Client: The target is a phage protein from Pseudomonadota: MSIVRKGVVVTGEYSGWKIVVVGDHDGDTGGYYLYLKKSDTEGFDYWFEHEAELQAQLFDFEVEWIAY

The starting antibody Fv, with VH and VL each numbered sequentially, is: VH: QVQLVQSGAEVKKPGSSVKVSCKASGGTFRTIGVHWVRQAPGQGLEWMGGISPIVGLVDYNQRFKGRVTITADESTSTAYMELSSLRSEDTAVYYCARGAPRLKYSFIFAYWGQGTLVTVSS VL: DIVMTQTPLSLSVTPGQPASISCRSSQSVLDIFGYTSLHWYLQKPGQSPQLLIYFASDRFSGVPDRFSGSGSGTDFTLKISRVEAEDVGVYYCMQAAQLPATFGQGTKLEIK

This is the structural model for those sequences.
């Protein structure tokens, strides 16, 4: 499993929060972990089976993705 | 399949520290967060914090700020909770807990350790 | 912090009869993605807690279908359609929509 992409939310209530996507294609779940971090001590994690499901959850978020 | 096995009971004096271990087996330690929940005798459950090592996230309940340290060793699939400056009200059973791989959120505690009794007495 | 208030704090139920436990939150428990982050656990005597219901109404694997959860907003209910002896213990609701995650004070279920 590895970090697939990183970004920062740039608009809305969660502006400035970091987003980290971790893919588990070769791991136990085969899905995607989504981490939302306000800071290194305040954050949440989610799991999605398919990339399309992950993209649907991010649809209303405006994220500035960085190269990874 | 998923099992969380905790270290044994401890008796501590006020002012000391305790470090409880939680070894995960049966998959998925690396990404699903490990959480710590305590229960004083005859009382309810209190969330202490949780760790997701792959992204450097350690959530703390501010109620324990400065006294609790949560760490993980990925090579041994073991999480640790250290509580310092112990007081008699810290006497409790300490549980580790974590989510299942296919549940969407690690705060859904599908798996629990057996609990570790920590007794703080003078 | 979001305060979770359970009622009743104790109930005594004749085997085969229904039971209902209320959990009320001081604020909405909808999380960032609109999931209702409200979960129910049972702690049987001498045991670790076990997950019953997640996201207000989703039954965890292996949990009997006599357990059901409902509710929205700030008002949630756990129902047991026919109480069995093995259902004895303390029931907790928990929210994790905001940190710190918080539990209700517990509802003790007894057979009588």
């Amino acid at each position: 499993m590895s970090i697939v992409r990183k970004g920062v939310v740039v608009t809305g209530e969660y502006s400035g929060w970091k987003i980290v996507v971790v893919g588990d294609h070769d791991g136990d779940t085969g899905g995607y972990y989504l981490y939302l971090k306000k800071s290194d001590t305040e954050g949440f994690d989610y799991w999605f089976e398919h990339e399309a499901e992950l993209q649907a959850q991010l649809f209303d978020f405006e994220v500035e993705w960085i190269a990874y | 399949q998923v099992q969380l096995v905790q270290s044994g009971a401890e008796v501590k004096k006020p002012g000391s520290s305790v470090k409880v271990s939680c070894k995960a087996s049966g998959g998925t330690f690396r990404t699903i967060g490990v959480h710590w929940v305590r229960q004083a005798p005859g009382q309810g459950l209190e969330w202490m914090g949780g760790i997701s090592p792959i992204v450097g996230l350690v959530d703390y309940n501010q109620r324990f700020k400065g006294r609790v340290t949560i760490t993980a060793d990925e090579s041994t699939s073991t999480a640790y909770m250290e509580l310092s400056s112990l007081r008699s009200e810290d006497t409790a059973v300490y549980y580790c807990a974590r989510g299942a791989p296919r549940l969407k959120y690690s705060f859904i505690f599908a798996y629990w350790g057996q609990g570790t009794l920590v007794t703080v007495s003078s | 912090d979001i305060v979770m208030t359970q009622t009743p704090l104790s109930l005594s139920v004749t085997p085969g009869q229904p039971a209902s436990i209320s959990c009320r939150s001081s604020q909405s428990v909808l999380d960032i993605f609109g999931y209702t982050s409200l979960h129910w656990y049972l702690q049987k005597p001498g045991q670790s807690p076990q997950l019953l219901i997640y996201f207000a109404s989703d039954r965890f694997s292996g949990v009997p279908d006599r357990f059901s959860g409902s509710g929205s907003g700030t008002d949630f209910t756990l129902k047991i359609s026919r109480v069995e002896a093995e259902d004895v213990g303390v029931y907790y609701c928990m929210q994790a929509a905001q940190l710190p995650a918080t539990f209700g004070q517990g509802t003790k279920l007894e057979i009588k």

Consultant: All structures and binding effects here are computed, and none has been checked by experiment.

Client: What does VH Arg102Lys/VL Phe33Leu do?

Consultant: VH Arg102 lies against target Trp47 and forms a salt bridge with Glu49, while VL Phe33 touches target Leu34, Tyr46, Gln57 and Phe61. The design is predicted to bind more tightly and becomes the template for further swaps. The lysine trades Glu49 for target Thr29, and the leucine trades Leu34 for target Leu36. Leucine may fit this largely hydrophobic patch better, but either swap could be responsible.

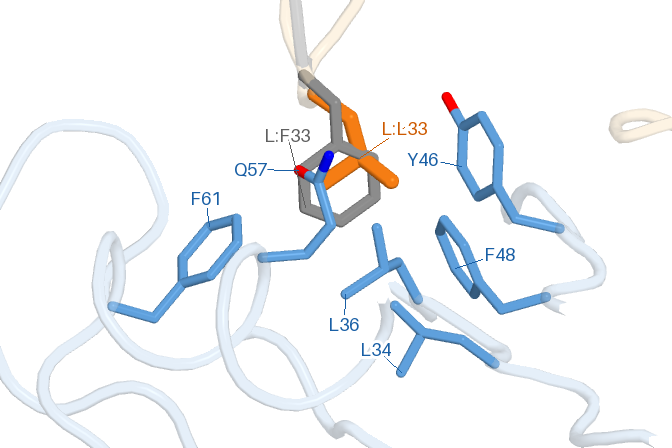
VL Phe33Leu, with the old side chain gray, the new one orange, and target residues including Leu36, Tyr46 and Phe61 blue. These views use one predicted model apiece and draw its polar contacts as dashes; the description keeps to bonds found in a majority of the models.

Client: And VH Asp59Ser/VL Asp31Glu?

Consultant: VH Asp59 hydrogen-bonds to the backbone of target Gly43, and VL Asp31 to target Tyr46. Predicted binding is reduced, so the template stays. Serine keeps its bond, but glutamate leaves Tyr46 and only grazes target Glu13 and Tyr14. VH Val58 also loses its backbone bond to target Asp40. Either loss could matter.

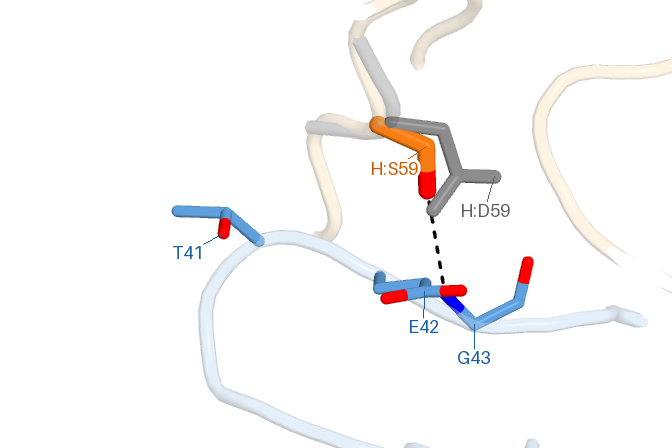
VH Asp59Ser beside target Thr41, Glu42 and Gly43.

Client: What about VH Thr28Ser/Lys104Arg?

Consultant: VH Thr28 touches target Met1 and hydrogen-bonds to Asp28. VH Lys104 pairs backbones with target Trp47, rests on Phe48 and forms a salt bridge with Glu53. The pair is computed to be favorable and joins the template. Serine keeps Asp28 but leaves Met1, while arginine retains the lysine's contacts and adds a bond to the Trp47 backbone. That bond is a plausible cause, though the swaps are not separated.

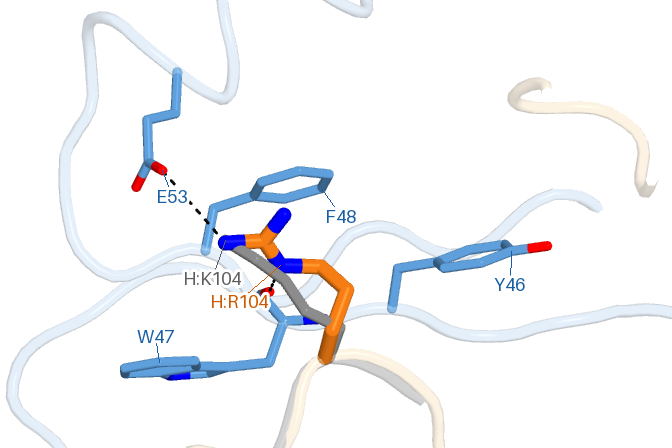
VH Lys104Arg with target Trp47, Phe48 and Glu53.

Client: How does VH Gly33Asn/Val55Leu fare?

Consultant: VH Gly33 scarcely reaches target Asp45. VH Val55 sits against target Val20, Tyr35 and Lys37, with a backbone bond to that lysine. This design is predicted to bind far more weakly and is dropped. Asparagine bonds to Asp45, but leucine keeps only Tyr35, and VH Thr31 loses its bonds to target Tyr33 and Tyr35. Extra bulk at either position may displace both loops.

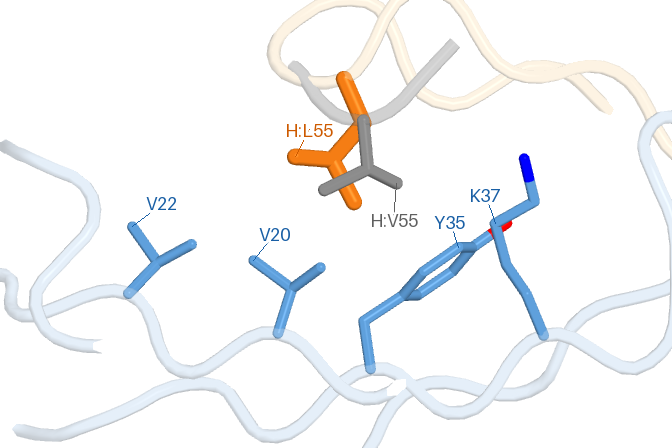
VH Val55Leu among target Val20, Tyr35 and Lys37.

Client: What happens with VH Gly27His?

Consultant: The glycine only brushes target Asp28. Predicted binding is essentially unchanged, and the template keeps glycine. Histidine makes the same marginal contact, suggesting that the ring has little to engage.

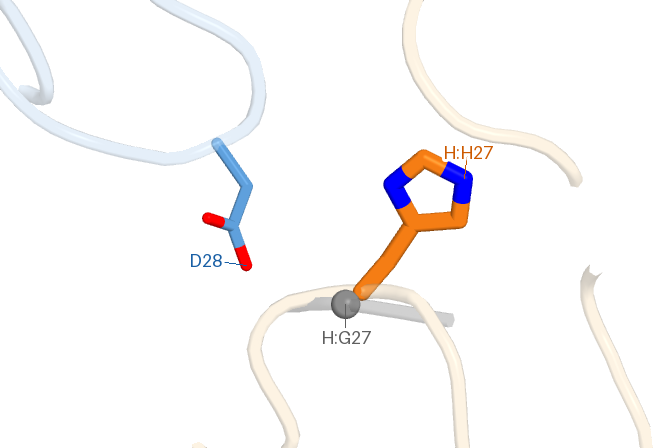
VH Gly27His near target Asp28.

Client: And VH Arg104Leu?

Consultant: The arginine engages target Trp47, Phe48 and Glu53. Replacing it is predicted to be very damaging, so it stays. Leucine preserves only the backbone pairing with Trp47, losing the salt bridge, the side-chain hydrogen bond and the Phe48 contact. The site appears to favor a long, positively charged hydrogen-bond donor.

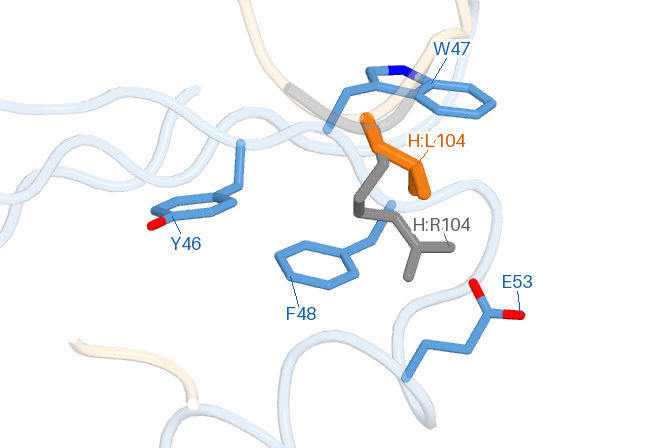
VH Arg104Leu with target Trp47, Phe48 and Glu53.

Client: What of VH Ile54Tyr/Leu103Ile?

Consultant: VH Ile54 nestles against target Met1, Val22 and Tyr35, whereas VH Leu103 just skims target Trp47. The pair is predicted to be tolerated, without gain, and is not kept. Tyrosine holds only Val22, and the new isoleucine remains peripheral. New contacts from VH Arg30 to target Met1 and VH Ser52 to target Asp45 may compensate.

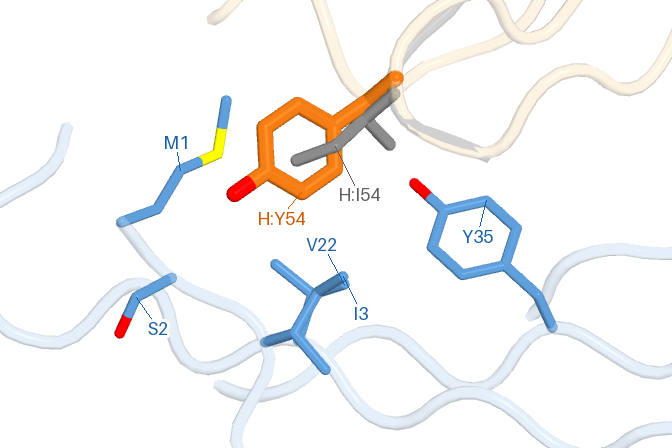
VH Ile54Tyr near target Met1, Val22 and Tyr35.

Client: How about VH Thr31Ile/Val58His?

Consultant: VH Thr31 touches target Met1 and hydrogen-bonds to Tyr33 and, through backbone, Tyr35. VH Val58 pairs backbones with target Asp40. The combination is computed to be unfavorable and is set aside. Histidine maintains the pairing, while isoleucine adds contact with target Asp24 but loses the Tyr33 bond. The missing threonine hydroxyl is a likely cost, although histidine may contribute.

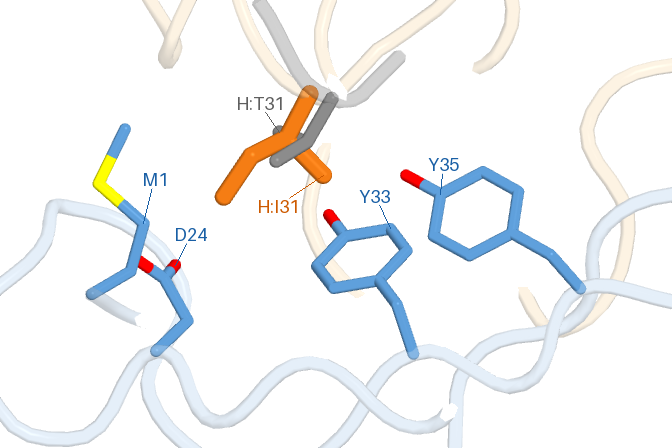
VH Thr31Ile with target Met1, Asp24, Tyr33 and Tyr35.

Client: What does VL Ile32Pro/Leu33Phe do?

Consultant: VL Ile32 covers target Tyr14, Trp17, Leu36, Tyr46 and Phe61, and VL Leu33 shares much of that patch. The design is predicted to bind more weakly, leaving the template in place. Phenylalanine adds target Leu34, and proline reaches target Phe44 but gives up Trp17, Tyr46 and Phe61. The compact, rigid proline probably covers these aromatics poorly, though its effect is not isolated.

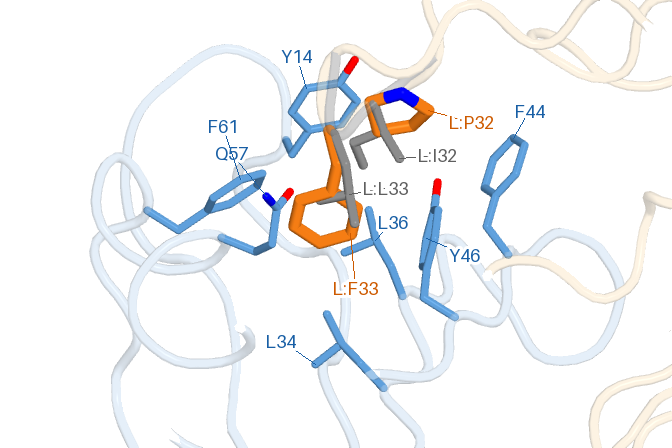
VL Ile32Pro/Leu33Phe against target Tyr14, Leu36, Tyr46 and Phe61.

Client: And VL Ile32Met?

Consultant: The isoleucine occupies that same aromatic patch. This swap is predicted to be harmless but no advance, so isoleucine remains. Methionine keeps target Tyr14, Trp17, Leu36 and Phe61, losing only Tyr46. A flexible hydrophobic chain seems able to fill much the same space.

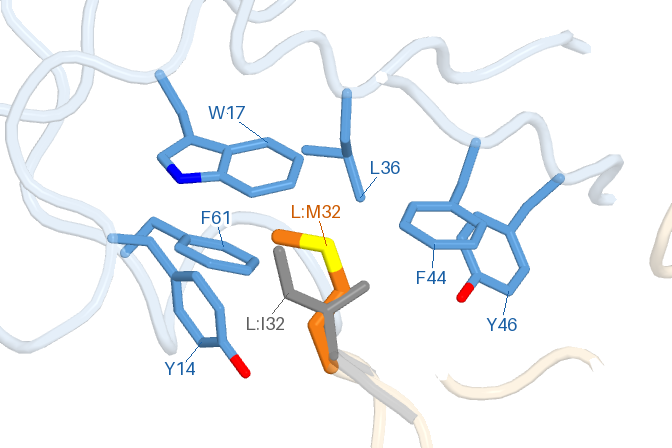
VL Ile32Met among target Tyr14, Trp17, Leu36 and Phe61.

Client: What about VH Ser52Arg?

Consultant: The serine makes only glancing contact with target Tyr35 and Asp45. Predicted binding is improved, and this becomes the template. Arginine lies against both residues, forms a salt bridge with Asp45 and bonds to the backbone of target Gly43. Its length and charge probably let it use partners that serine can hardly reach.

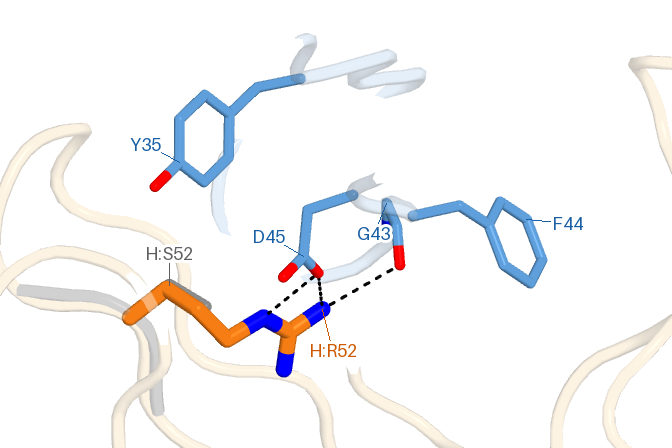
VH Ser52Arg with target Tyr35, Gly43 and Asp45.

Client: How does VH Val55Tyr/Lys102Phe fare?

Consultant: VH Val55 contacts target Val20, Tyr35 and Lys37, and VH Lys102 contacts target Thr29 and Trp47. The pair is predicted to be severely harmful and is discarded. Phenylalanine keeps both of the lysine's partners, but tyrosine retains only Val20, and the backbone bond to Lys37 goes. As with leucine earlier, a larger residue at VH 55 seems not to fit, although both designs carry a second swap.

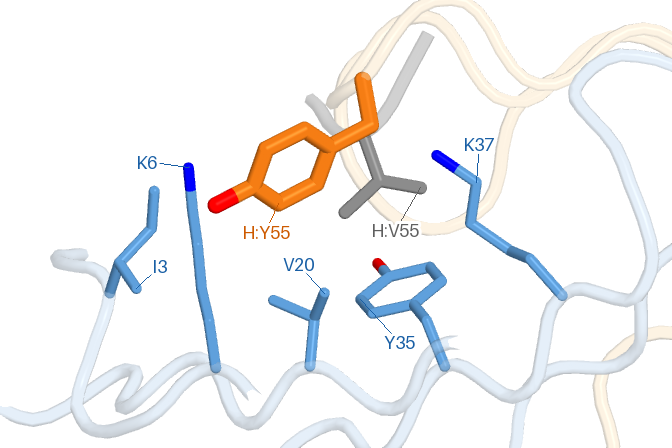
VH Val55Tyr near target Val20, Tyr35 and Lys37.

Client: What happens with VH Lys102Arg?

Consultant: The lysine rests on target Thr29 and Trp47. Restoring arginine leaves predicted binding about unchanged, so lysine stays. Arginine regains the salt bridge with target Glu49 and bonds to the Thr29 backbone, so the contacts do not explain the lack of gain. The result hints that VL Phe33Leu drives the first design's improvement.

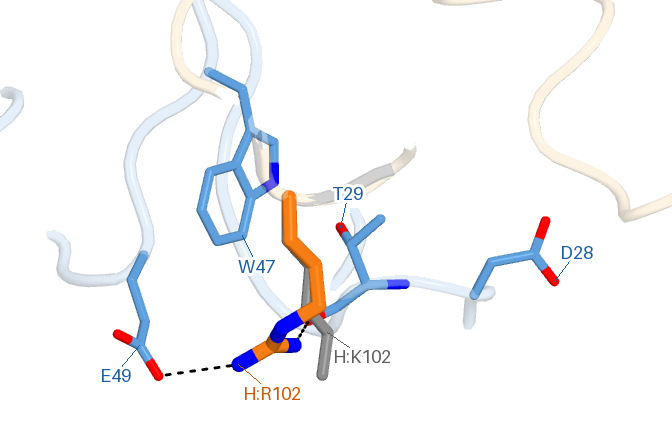
VH Lys102Arg with target Thr29, Trp47 and Glu49.

Client: And VH Thr31Leu/Arg104Leu?

Consultant: VH Thr31 hydrogen-bonds to target Tyr33, while VH Arg104 bonds to target Trp47 and Glu53. This design is computed to be unfavorable and is not adopted. Both leucines keep backbone bonds and some packing, but the polar side-chain interactions vanish, which probably accounts for the loss. Why the penalty is milder than for VH Arg104Leu alone is unclear, though the template differs and the contact with target Phe48 survives here.

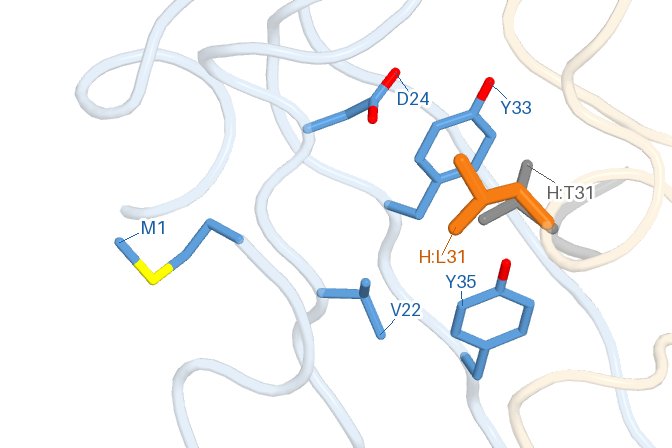
VH Thr31Leu among target Val22, Asp24, Tyr33 and Tyr35.

Client: What about VH Leu57Phe/VL Asp31Thr?

Consultant: VH Leu57 lies along target Lys37, Asp40, Glu42 and Gly43, and VL Asp31 bonds to target Tyr46. The swaps are predicted to be tolerated without benefit, and the template stands. Threonine preserves the Tyr46 bond, while phenylalanine settles on target Tyr35 and Lys37. Nearby backbone bonds rearrange, and a new salt bridge from VH Asp59 to target Lys37 may offset the losses.

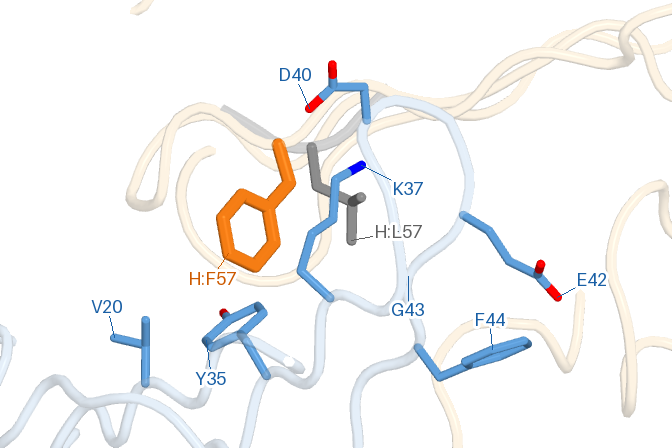
VH Leu57Phe beside target Tyr35, Lys37, Asp40 and Glu42.

Client: Which design is best overall?

Consultant: It carries VH Thr28Ser/Ser52Arg/Arg102Lys/Lys104Arg and VL Phe33Leu. Its interface is modeled with confidence, and it is predicted to bind far more tightly than the start: VH: QVQLVQSGAEVKKPGSSVKVSCKASGGSFRTIGVHWVRQAPGQGLEWMGGIRPIVGLVDYNQRFKGRVTITADESTSTAYMELSSLRSEDTAVYYCARGAPKLRYSFIFAYWGQGTLVTVSS VL: DIVMTQTPLSLSVTPGQPASISCRSSQSVLDILGYTSLHWYLQKPGQSPQLLIYFASDRFSGVPDRFSGSGSGTDFTLKISRVEAEDVGVYYCMQAAQLPATFGQGTKLEIK

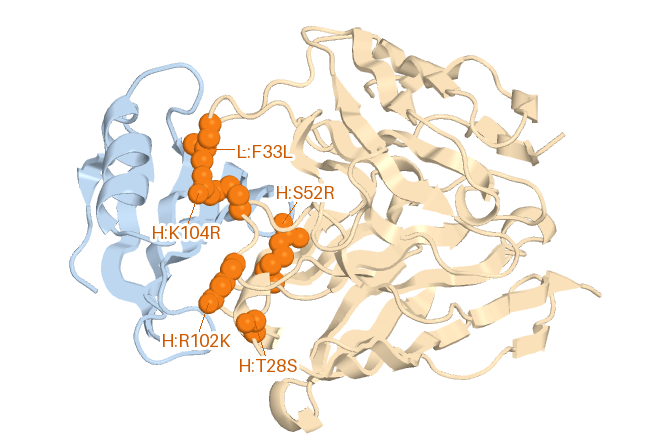
The final complex, with the target pale blue, the binder pale orange, and side chains that differ from the start as orange spheres.

Client: So what does this target want from a binder?

Consultant: The predictions favor arginines at VH 52 and VH 104, where they reach target Asp45 and Glu53 respectively and also bond to the target's backbone. They favor hydrophobic cover for the patch around target Leu36 and Phe61, with isoleucine or methionine at VL 32 and probably leucine at VL 33. Short polar residues appear to suit two target tyrosines: threonine at VH 31 for Tyr33, and aspartate or threonine at VL 31 for Tyr46. Valine looks safest at VH 55, while VH 27, 54, 57, 102 and 103 allow some variation.

The clearest thing to avoid is replacing the charged residue at VH 104 with leucine. Paired swaps also argue, less directly, against extra bulk at VH 55, purely hydrophobic residues at VH 31, glutamate at VL 31 and proline at VL 32.